Designing an antibody Fv against the NrdR ATP-cone domain

A surface that mixes charged side chains with small hydrophobic ones poses two problems: a binder must cover the nonpolar groups, and it must replace the water it strips from the charges. The site here is such a surface, formed by helices and a lysine- and arginine-bearing loop in the ATP-cone domain of the transcriptional repressor NrdR from Pelotomaculum thermopropionicum.

Target sequence: LIVVKKDGRREAFHRQKLLQGLIKACQKRPVSTEKLEAIVDGIERELRQTMEPEIKSQYIGELVMERLRKLDEVAYVRFASVYREFRDAES

Starting Fv: VH: QVQLQESGPGLVKPSQTLSLTCSFSGFSVSPSSMEFGWIRQPSGKGLEWLAHIIRDDYKYYNPSLKSRLTISKDTSKNQVSLKITSVTAADTAVYFCARARFEINGYDSWGQGTLVTVSS VL: DIQMTQSTSSLSASVGDRVTITCRASQSIYQVLNWYQQKPGKAVKLLIYWADNLHSGVPSRFSGSGSGTDYTLTISSLQQEDFATYFCQQDFSEAETFGQGTKLEIK

Folding the sequences together gives this model.
Amino acid sequence: LIVVKKDGRREAFHRQKLLQGLIKACQKRPVSTEKLEAIVDGIERELRQTMEPEIKSQYIGELVMERLRKLDEVAYVRFASVYREFRDAES
Amino acid sequence: QVQLQESGPGLVKPSQTLSLTCSFSGFSVSPSSMEFGWIRQPSGKGLEWLAHIIRDDYKYYNPSLKSRLTISKDTSKNQVSLKITSVTAADTAVYFCARARFEINGYDSWGQGTLVTVSS
Amino acid sequence: DIQMTQSTSSLSASVGDRVTITCRASQSIYQVLNWYQQKPGKAVKLLIYWADNLHSGVPSRFSGSGSGTDYTLTISSLQQEDFATYFCQQDFSEAETFGQGTKLEIK
Repeated sequence: LIVVKKDGRREAFHRQKLLQGLIKACQKRPVSTEKLEAIVDGIERELRQTMEPEIKSQYIGELVMERLRKLDEVAYVRFASVYREFRDAES
Repeated sequence: QVQLQESGPGLVKPSQTLSLTCSFSGFSVSPSSMEFGWIRQPSGKGLEWLAHIIRDDYKYYNPSLKSRLTISKDTSKNQVSLKITSVTAADTAVYFCARARFEINGYDSWGQGTLVTVSS
Repeated sequence: DIQMTQSTSSLSASVGDRVTITCRASQSIYQVLNWYQQKPGKAVKLLIYWADNLHSGVPSRFSGSGSGTDYTLTISSLQQEDFATYFCQQDFSEAETFGQGTKLEIK
């Protein structure tokens, strides 16, 4: 599974990079690490089910923001402000 | 570059309430998006975290002191405050306020500190 | 509470030395660890955040590393101005905690 960055660069999907972003967004939030790992697993599963060989990093960011908004509104805002690659209408 | 300045009473008697104010200025982002913490340091000792307040007014306190601490933020006055009730000599320390941002982890701006002495 | 232990309270070294300061957490903190420098008469300064990210304006001779429970701050070539006390801090849990500090003294 290949991630295409906003500037056109390509890299393999790394679950640890995604998990690290979620941990940063959820600092001082009542969200367990196990829950964040489950979110990463769910997103990875969804991306692989699209059958697409390449996925835009913006799409991954949208999936993250969708889950964070349902999980914790403050974490959602933090992720949006840290992860500037995505268009962010909620800021 | 954000600047922080602590203001406190200097001397407080045992059993009274210690009130501290931190004024902040020189910022380029909205004050409502900034987070603040209070940290103290007794003479010759290490740093002890006291409290943290985030942008939507959620508050976190050192568990061993929680019943005595109140942190608040007034963005209209560019101030963060800390109250410690029922002080004892163990509360004698230099008190620092510090700012944290969303974009980085940690306190990236600190005040110079204000000494508070608890003595009869 | 997550306890942070800096096993060395004081360390002597010479200008030009490579210096390593260690910090151990009582449980895994997922690299949510910061390093600070404190000098008398100066504001406390953030050096490293998220275990290994150099904060803006900090000299490149400073670096951080570690994962799980064990973390280090390294100064690759010690300078005269690096005489200070260094603190680690975990910010993974709701209750933030600092290590006891390591005072770096110039021989």

All structures are computed, and every outcome is a prediction from a modeled interface rather than a measurement. Numbering runs sequentially along each chain, without an antibody scheme. Binder residues are marked VH or VL, and unmarked residues belong to the target. Each trial alters the current lead, the best design up to that point.

Trial 1. VH Ile54Glu/Tyr60Asp with VL Glu94Trp is predicted to destabilize the complex. In the starting design, VH Tyr60 lies against target Lys28 and hydrogen-bonds to its backbone, while VH Ile54 grazes Arg29 and Arg78 and VL Glu94 grazes Lys28. The variant cannot be placed reliably on the target, so its contacts offer no explanation. The starting design remains the current lead.

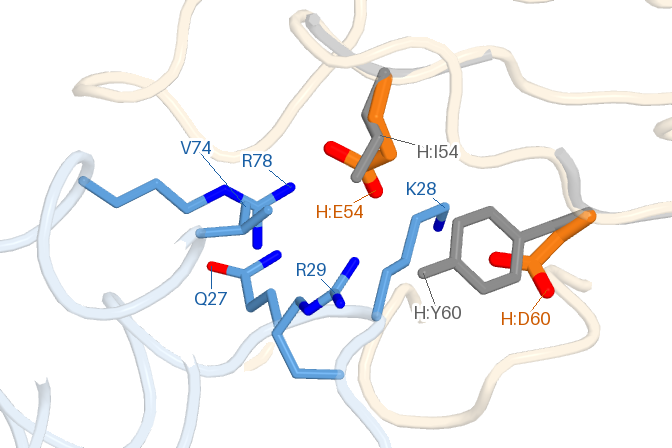
VH Tyr60Asp/Ile54Glu overlaid on the earlier pose near Lys28, Arg29 and Arg78, with old side chains gray, new ones orange and target residues blue. Only one of the repeated predictions is pictured each time, with dashes for its possible hydrogen bonds; a bond that most other predictions lack is treated as absent in the text.

Trial 2. VH Ile54Tyr/Tyr58Ser/Asn105Gly is predicted to stabilize the complex and becomes the current lead. The pose shifts, and VH Tyr54 in CDR-H2 hydrogen-bonds to Gln27 and Lys28 while resting against both and Arg78. VH Ser58 trades packing against Arg29 and Val74 for a hydrogen bond to Arg78, and VH Gly105 gives up a bond to Gln27. Salt bridges also form from VH Arg55 to Glu85 and from VH Asp56 to Arg78. This polar network may account for the gain, though no single swap can be credited.

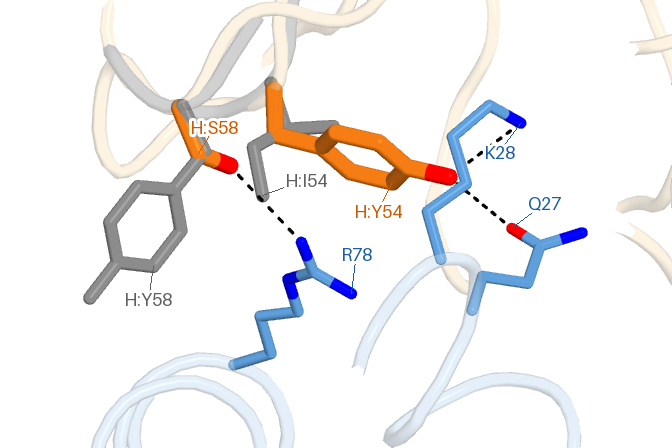
VH Ile54Tyr/Tyr58Ser beside Gln27, Lys28 and Arg78, with the old binder overlaid on the new pose.

Trial 3. Predicted stability falls with VH Tyr54Met/Arg101Asn. VH Met54 has no hydroxyl and keeps only packing against Lys28, while VH Asn101 in CDR-H3 loses a faint contact with Lys24. The salt bridges of VH Arg55 and VH Asp56 also disappear. These losses together may outweigh the contacts that VH His52 and VH Tyr60 regain with Lys28.

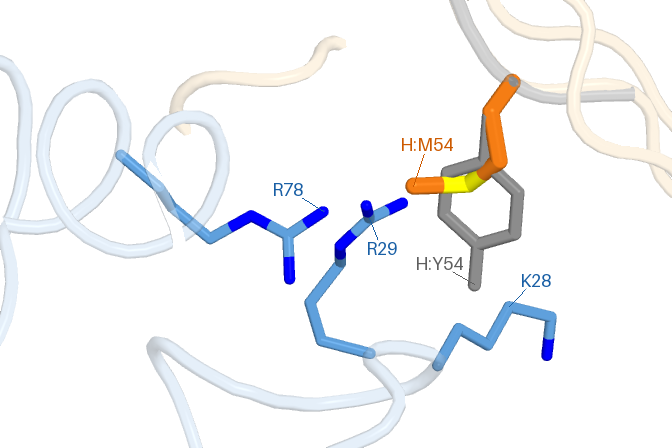
VH Tyr54Met near Lys28, Arg29 and Arg78, with the old binder overlaid on the new pose.

Trial 4. Pairing VH Asp56Tyr with VL Phe92Leu is predicted to destabilize the complex strongly. The first swap removes a carboxylate paired with Arg78, and the second removes a CDR-L3 ring that lies against Ile23. No dependable pose emerges, and this trial alone cannot separate their effects.

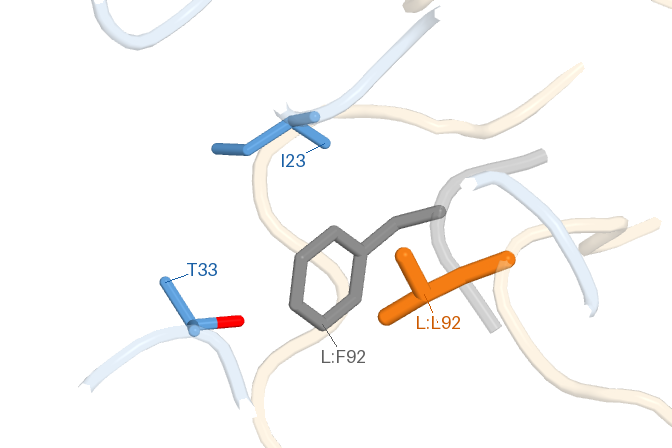
VL Phe92Leu beside target Ile23 and Thr33.

Trial 5. VL Phe92Leu alone is predicted to stabilize the complex and is carried forward. Leucine only brushes Ile23 and Thr33, where phenylalanine packs against Ile23, so the contacts do not explain the gain. The result does implicate VH Asp56Tyr in trial 4, perhaps through added bulk or the loss of the Arg78 salt bridge in that pose.

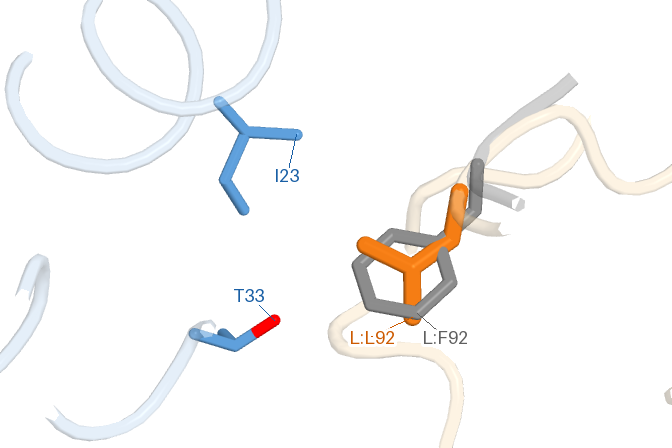
VL Phe92Leu with Ile23 and Thr33 of the target.

Trial 6. VH Tyr60Glu with VL Glu94Gln brings a large predicted destabilization. In the current lead, both original side chains lie against Lys28, and VH Tyr60 also hydrogen-bonds to Arg29. The variant has no reliable pose. As in trial 1, an acid at VH position 60 accompanies the loss, which suggests that it fits poorly despite the basic residues nearby, although neither trial isolates it.

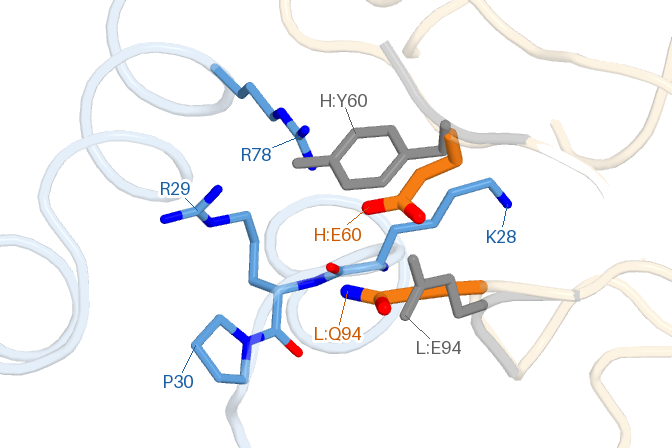
VH Tyr60Glu and VL Glu94Gln overlaid on the earlier pose near Lys28, Arg29, Pro30 and Arg78.

Trial 7. VH Arg55Trp/Glu103Pro with VL Glu94Gln is predicted to stabilize the complex, and all three swaps are kept. The pose shifts again. Where VH Arg55 only skims Ser81, Val82 and Glu85, tryptophan spreads over Glu73, Val74 and Val77. VH Pro103 firms up a marginal contact with Val82, VL Gln94 extends its packing from Lys28 to Arg29 and Pro30, and VH Glu35 gains a salt bridge to Arg78. Better burial of the helical valines is a plausible reason for the joint gain.

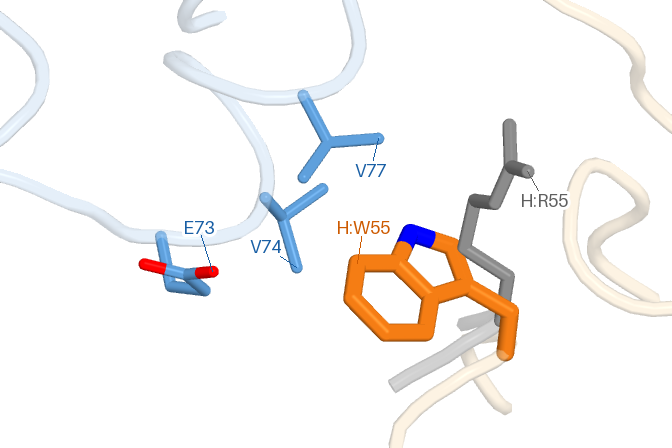
VH Arg55Trp beside Glu73, Val74 and Val77, with the old binder overlaid on the new pose.

Trial 8. With VH Phe36Val/Tyr60Asn, the complex is predicted to be more stable, and this variant becomes the current lead. VH Tyr60 has no lasting target contact by this stage, whereas the smaller asparagine hydrogen-bonds to the Lys28 backbone. VL Gln94 loses its contact with Lys28. The new bond may explain the gain, but VH position 36 in CDR-H1 could act indirectly, although neither of its side chains steadily touches the target.

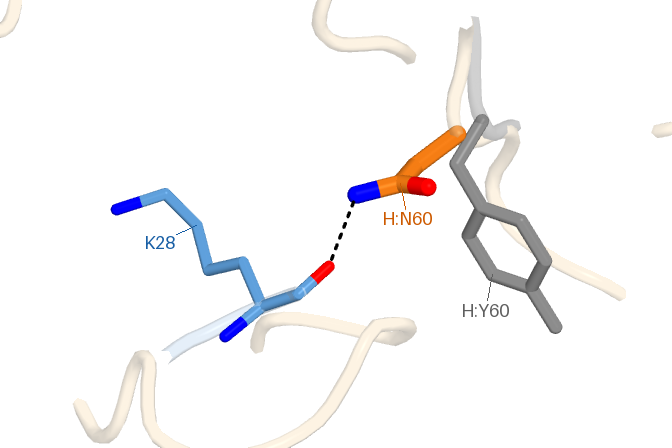
VH Tyr60Asn beside target Lys28.

Trial 9. VH Tyr54Glu leaves predicted stability about the same and is not adopted. Tyrosine bonds to the Lys28 backbone and lies against Arg29 and Val74, while glutamate forms salt bridges with Arg29 and Arg78. Charge pairing seems to repay the lost contacts and the cost of desolvation, with little to spare.

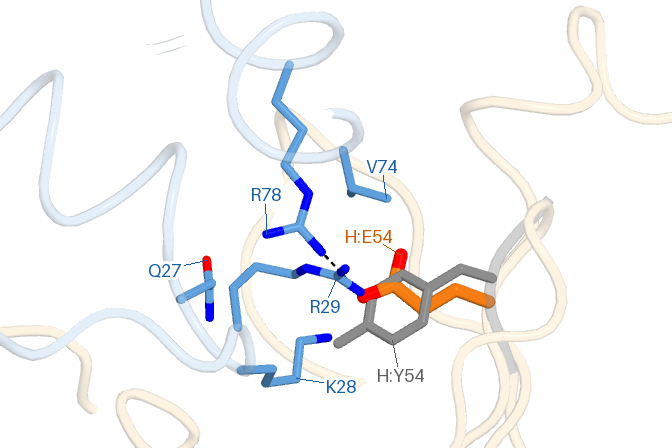
VH Tyr54Glu among Gln27, Lys28, Arg29, Val74 and Arg78.

Trial 10. VL Leu92Phe/Ser93Asp/Gln94Asp is predicted to be roughly neutral, so the current lead stands. VL Phe92 adds packing against Ile23 and keeps the main-chain hydrogen bond with Lys28. VL Asp93 only grazes Lys28, as serine does, and VL Asp94 contacts Lys28 in place of Arg29 and Pro30. Neither new acid forms a salt bridge, and VH Trp55 loses Val74.

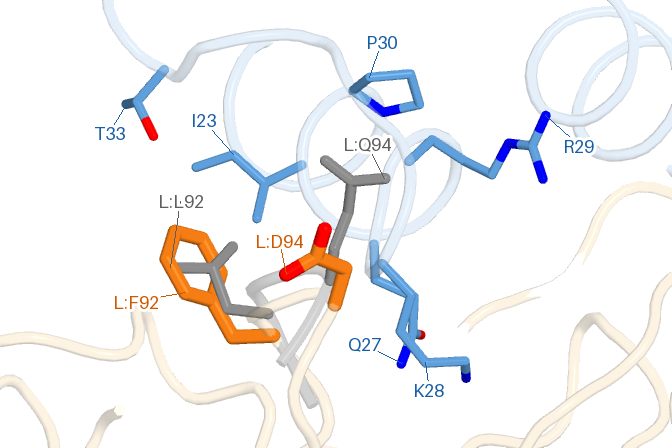
VL Leu92Phe/Gln94Asp near Ile23, Lys28, Arg29 and Pro30.

Trial 11. A strong destabilization is predicted for VH Tyr54Asp/Phe102Asp with VL Asp52Trp. Both new aspartates pair with Arg78, but the packing of VH Phe102 against Lys24, Ala25, Arg78 and Val82 is gone, and VH Trp55 loses Glu73 and Val74. VL position 52 has no steady contact before or after. The salt bridges probably cannot replace so much buried surface.

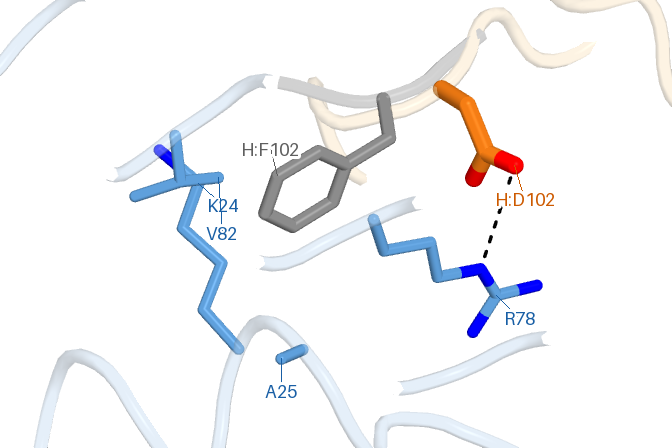
VH Phe102Asp among Lys24, Ala25, Arg78 and Val82.

Trial 12. VH Pro103Val is predicted to destabilize the complex. Valine is also nonpolar, yet it fails to keep proline's contact with Val82, and neighboring VH Phe102 loses Lys24. Proline's constrained backbone may hold CDR-H3 in a shape that seats both residues.

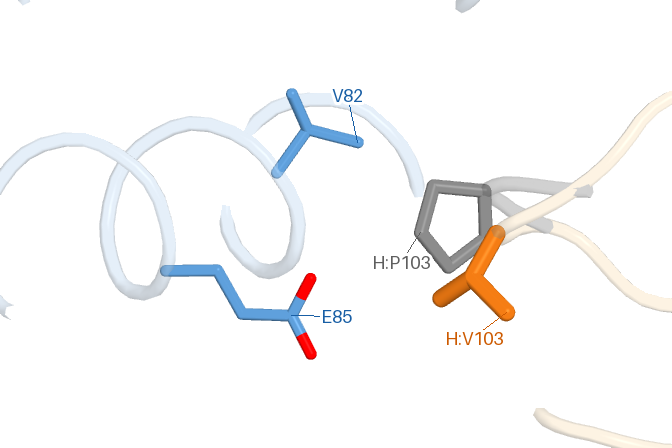
VH Pro103Val near Val82 and Glu85.

Trial 13. VH Tyr54Asp alone makes little difference to predicted stability and is not kept. Like glutamate, aspartate exchanges the tyrosine contacts for salt bridges with Arg29 and Arg78. This points to the other swaps of trial 11 as the source of that loss, most plausibly VH Phe102Asp, which sits in the interface.

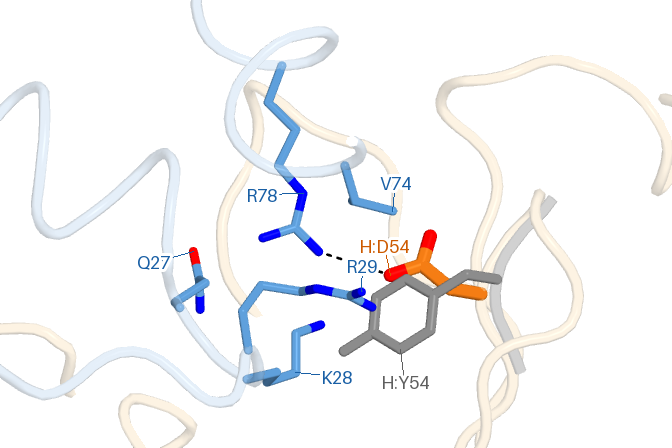
VH Tyr54Asp among Gln27, Lys28, Arg29, Val74 and Arg78.

Trial 14. The complex is predicted to be about as stable with VH Phe102Tyr, and the current lead is unchanged. Tyrosine lies against Lys24, Ala25, Arg78 and Val82 just as phenylalanine does. The ring appears to be what matters, since it can cover both small hydrophobic residues and the aliphatic stems of lysine and arginine.

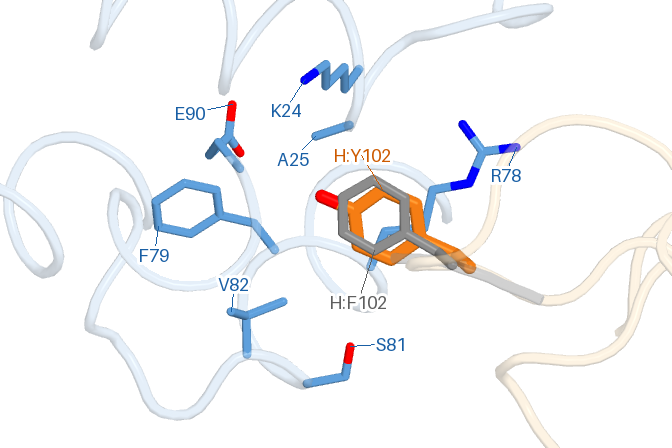
VH Phe102Tyr with target residues including Lys24, Ala25, Arg78 and Val82.

Trial 15. VH Ser32Tyr/Pro103Leu with VL Leu92Glu is predicted to destabilize the complex greatly. VH Tyr32 gains a contact with Val77, VH Leu103 still reaches Val82, and VL Glu92 keeps the main-chain bond with Lys28. However, VH Phe102 loses Lys24 and Ala25, and VH Trp55 loses Val74. This fits a loop-shaping role for the proline, though the other swaps may contribute.

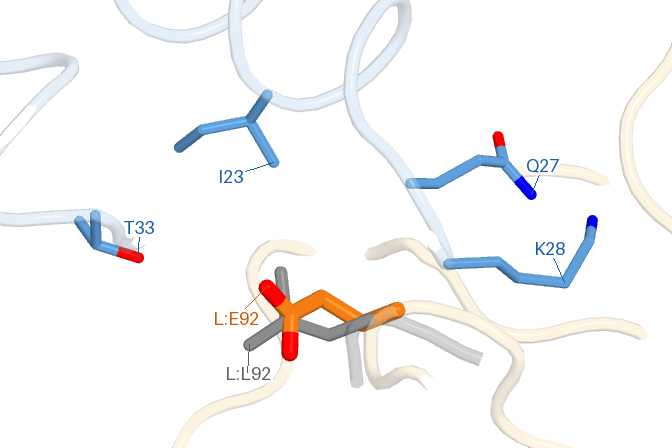
VL Leu92Glu near Ile23, Gln27, Lys28 and Thr33.

Trial 16. No appreciable change in stability is predicted for VH Asn60Gln, so asparagine stays. The longer amide still hydrogen-bonds to the Lys28 backbone. VH Tyr54 loses its own bond to that backbone, while VH Glu35 gains a salt bridge with Lys28. Either amide seems to serve.

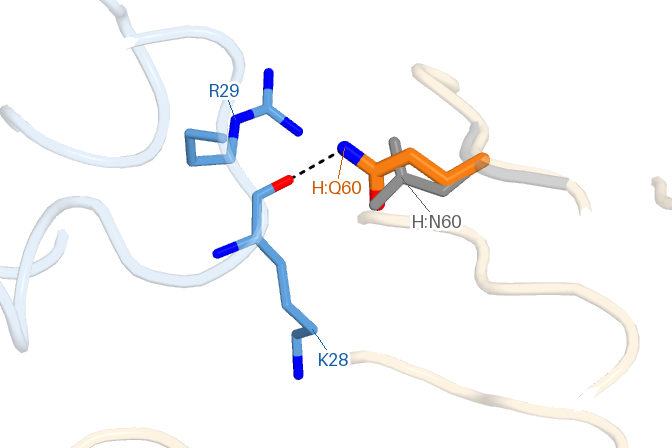
VH Asn60Gln beside Lys28 and Arg29.

Trial 17. VH Tyr54Leu is predicted to be about neutral and is not carried forward. Leucine keeps the packing against Arg29 but loses Val74 and the Lys28 backbone bond. Neighbors may compensate, as VH Asp56 reaches Val74 and VH Glu35 pairs with Lys28.

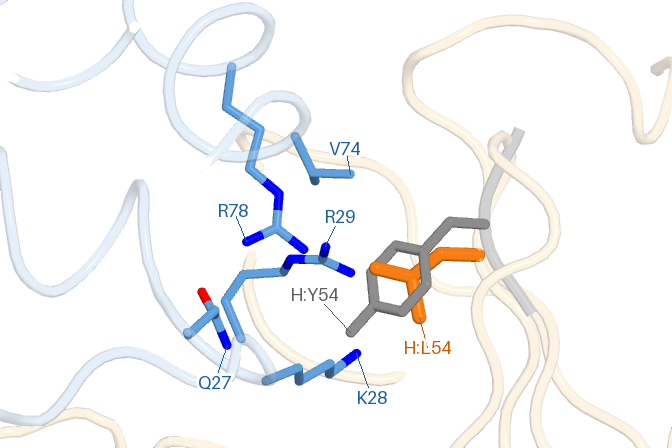
VH Tyr54Leu among Gln27, Lys28, Arg29, Val74 and Arg78.

Trial 18. VH Asp56Thr/Ser58Thr with VL Asp91Gly is predicted to destabilize the complex. VH Thr56 replaces a like-charge approach to Glu73 with packing, but VH Thr58 lacks serine's hydrogen bond to Arg29. VL Asp91 hydrogen-bonds to Gln27 and both packs and pairs with Lys28, whereas glycine offers only a main-chain bond to Lys28. Losing that carboxylate may be a major cost, although VH Trp55 and VH Pro103 also lose contacts and no swap is isolated.

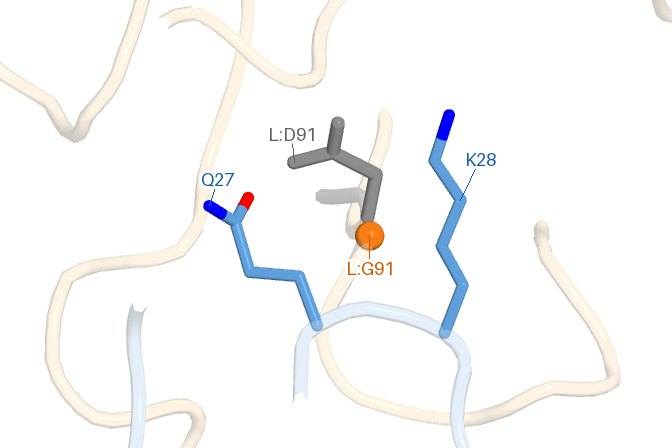
VL Asp91Gly beside Gln27 and Lys28.

The best design overall is that of trial 8, predicted to form a far more stable complex than the starting Fv. It carries VH Phe36Val/Ile54Tyr/Arg55Trp/Tyr58Ser/Tyr60Asn/Glu103Pro/Asn105Gly and VL Phe92Leu/Glu94Gln, and its interface is modeled with confidence.

Final Fv: VH: QVQLQESGPGLVKPSQTLSLTCSFSGFSVSPSSMEVGWIRQPSGKGLEWLAHIYWDDSKNYNPSLKSRLTISKDTSKNQVSLKITSVTAADTAVYFCARARFPIGGYDSWGQGTLVTVSS VL: DIQMTQSTSSLSASVGDRVTITCRASQSIYQVLNWYQQKPGKAVKLLIYWADNLHSGVPSRFSGSGSGTDYTLTISSLQQEDFATYFCQQDLSQAETFGQGTKLEIK

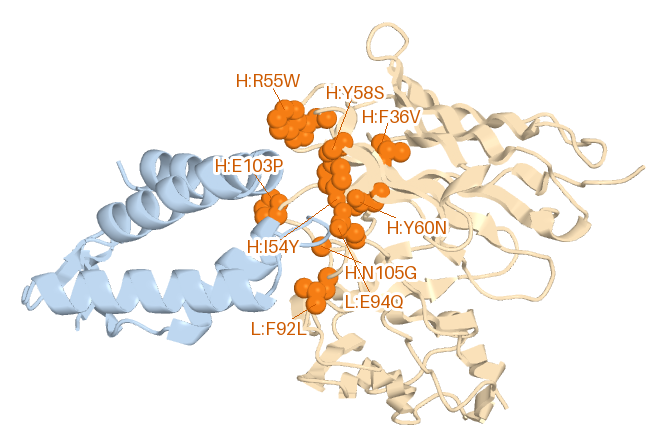
The whole final complex, with the target pale blue, the binder pale orange and side chains that differ from the start as orange spheres.

The predictions favor a binder that covers the target's helices with rings and meets its basic loop with well-placed polar groups. On the helices, this means phenylalanine or tyrosine at VH 102 against Lys24, Ala25, Arg78 and Val82, with proline at VH 103. Tryptophan at VH 55 covers Val74 and Val77, although its effect is never tested alone.

At the loop, the favored design offers an amide at VH 60 to the Lys28 backbone, serine at VH 58 to Arg29, and aspartate at VL 91 to Gln27 and Lys28. The unchanged VH Glu35 pairs with Arg78, while VL Tyr30 and VL Trp50 cover Ile23 and Lys24, respectively. Leucine is preferred to phenylalanine at VL 92 when compared alone. VH 54 is permissive in the final pose, accepting tyrosine, leucine or either acid.

The predictions argue against replacing VH Pro103. Less directly, since the evidence comes from combined swaps, they disfavor acids at VH 60 or VH 102, tyrosine at VH 56 and removal of the VL Asp91 side chain. Although the site is rich in positive charge, no variant that introduces an acid is predicted to stabilize the complex.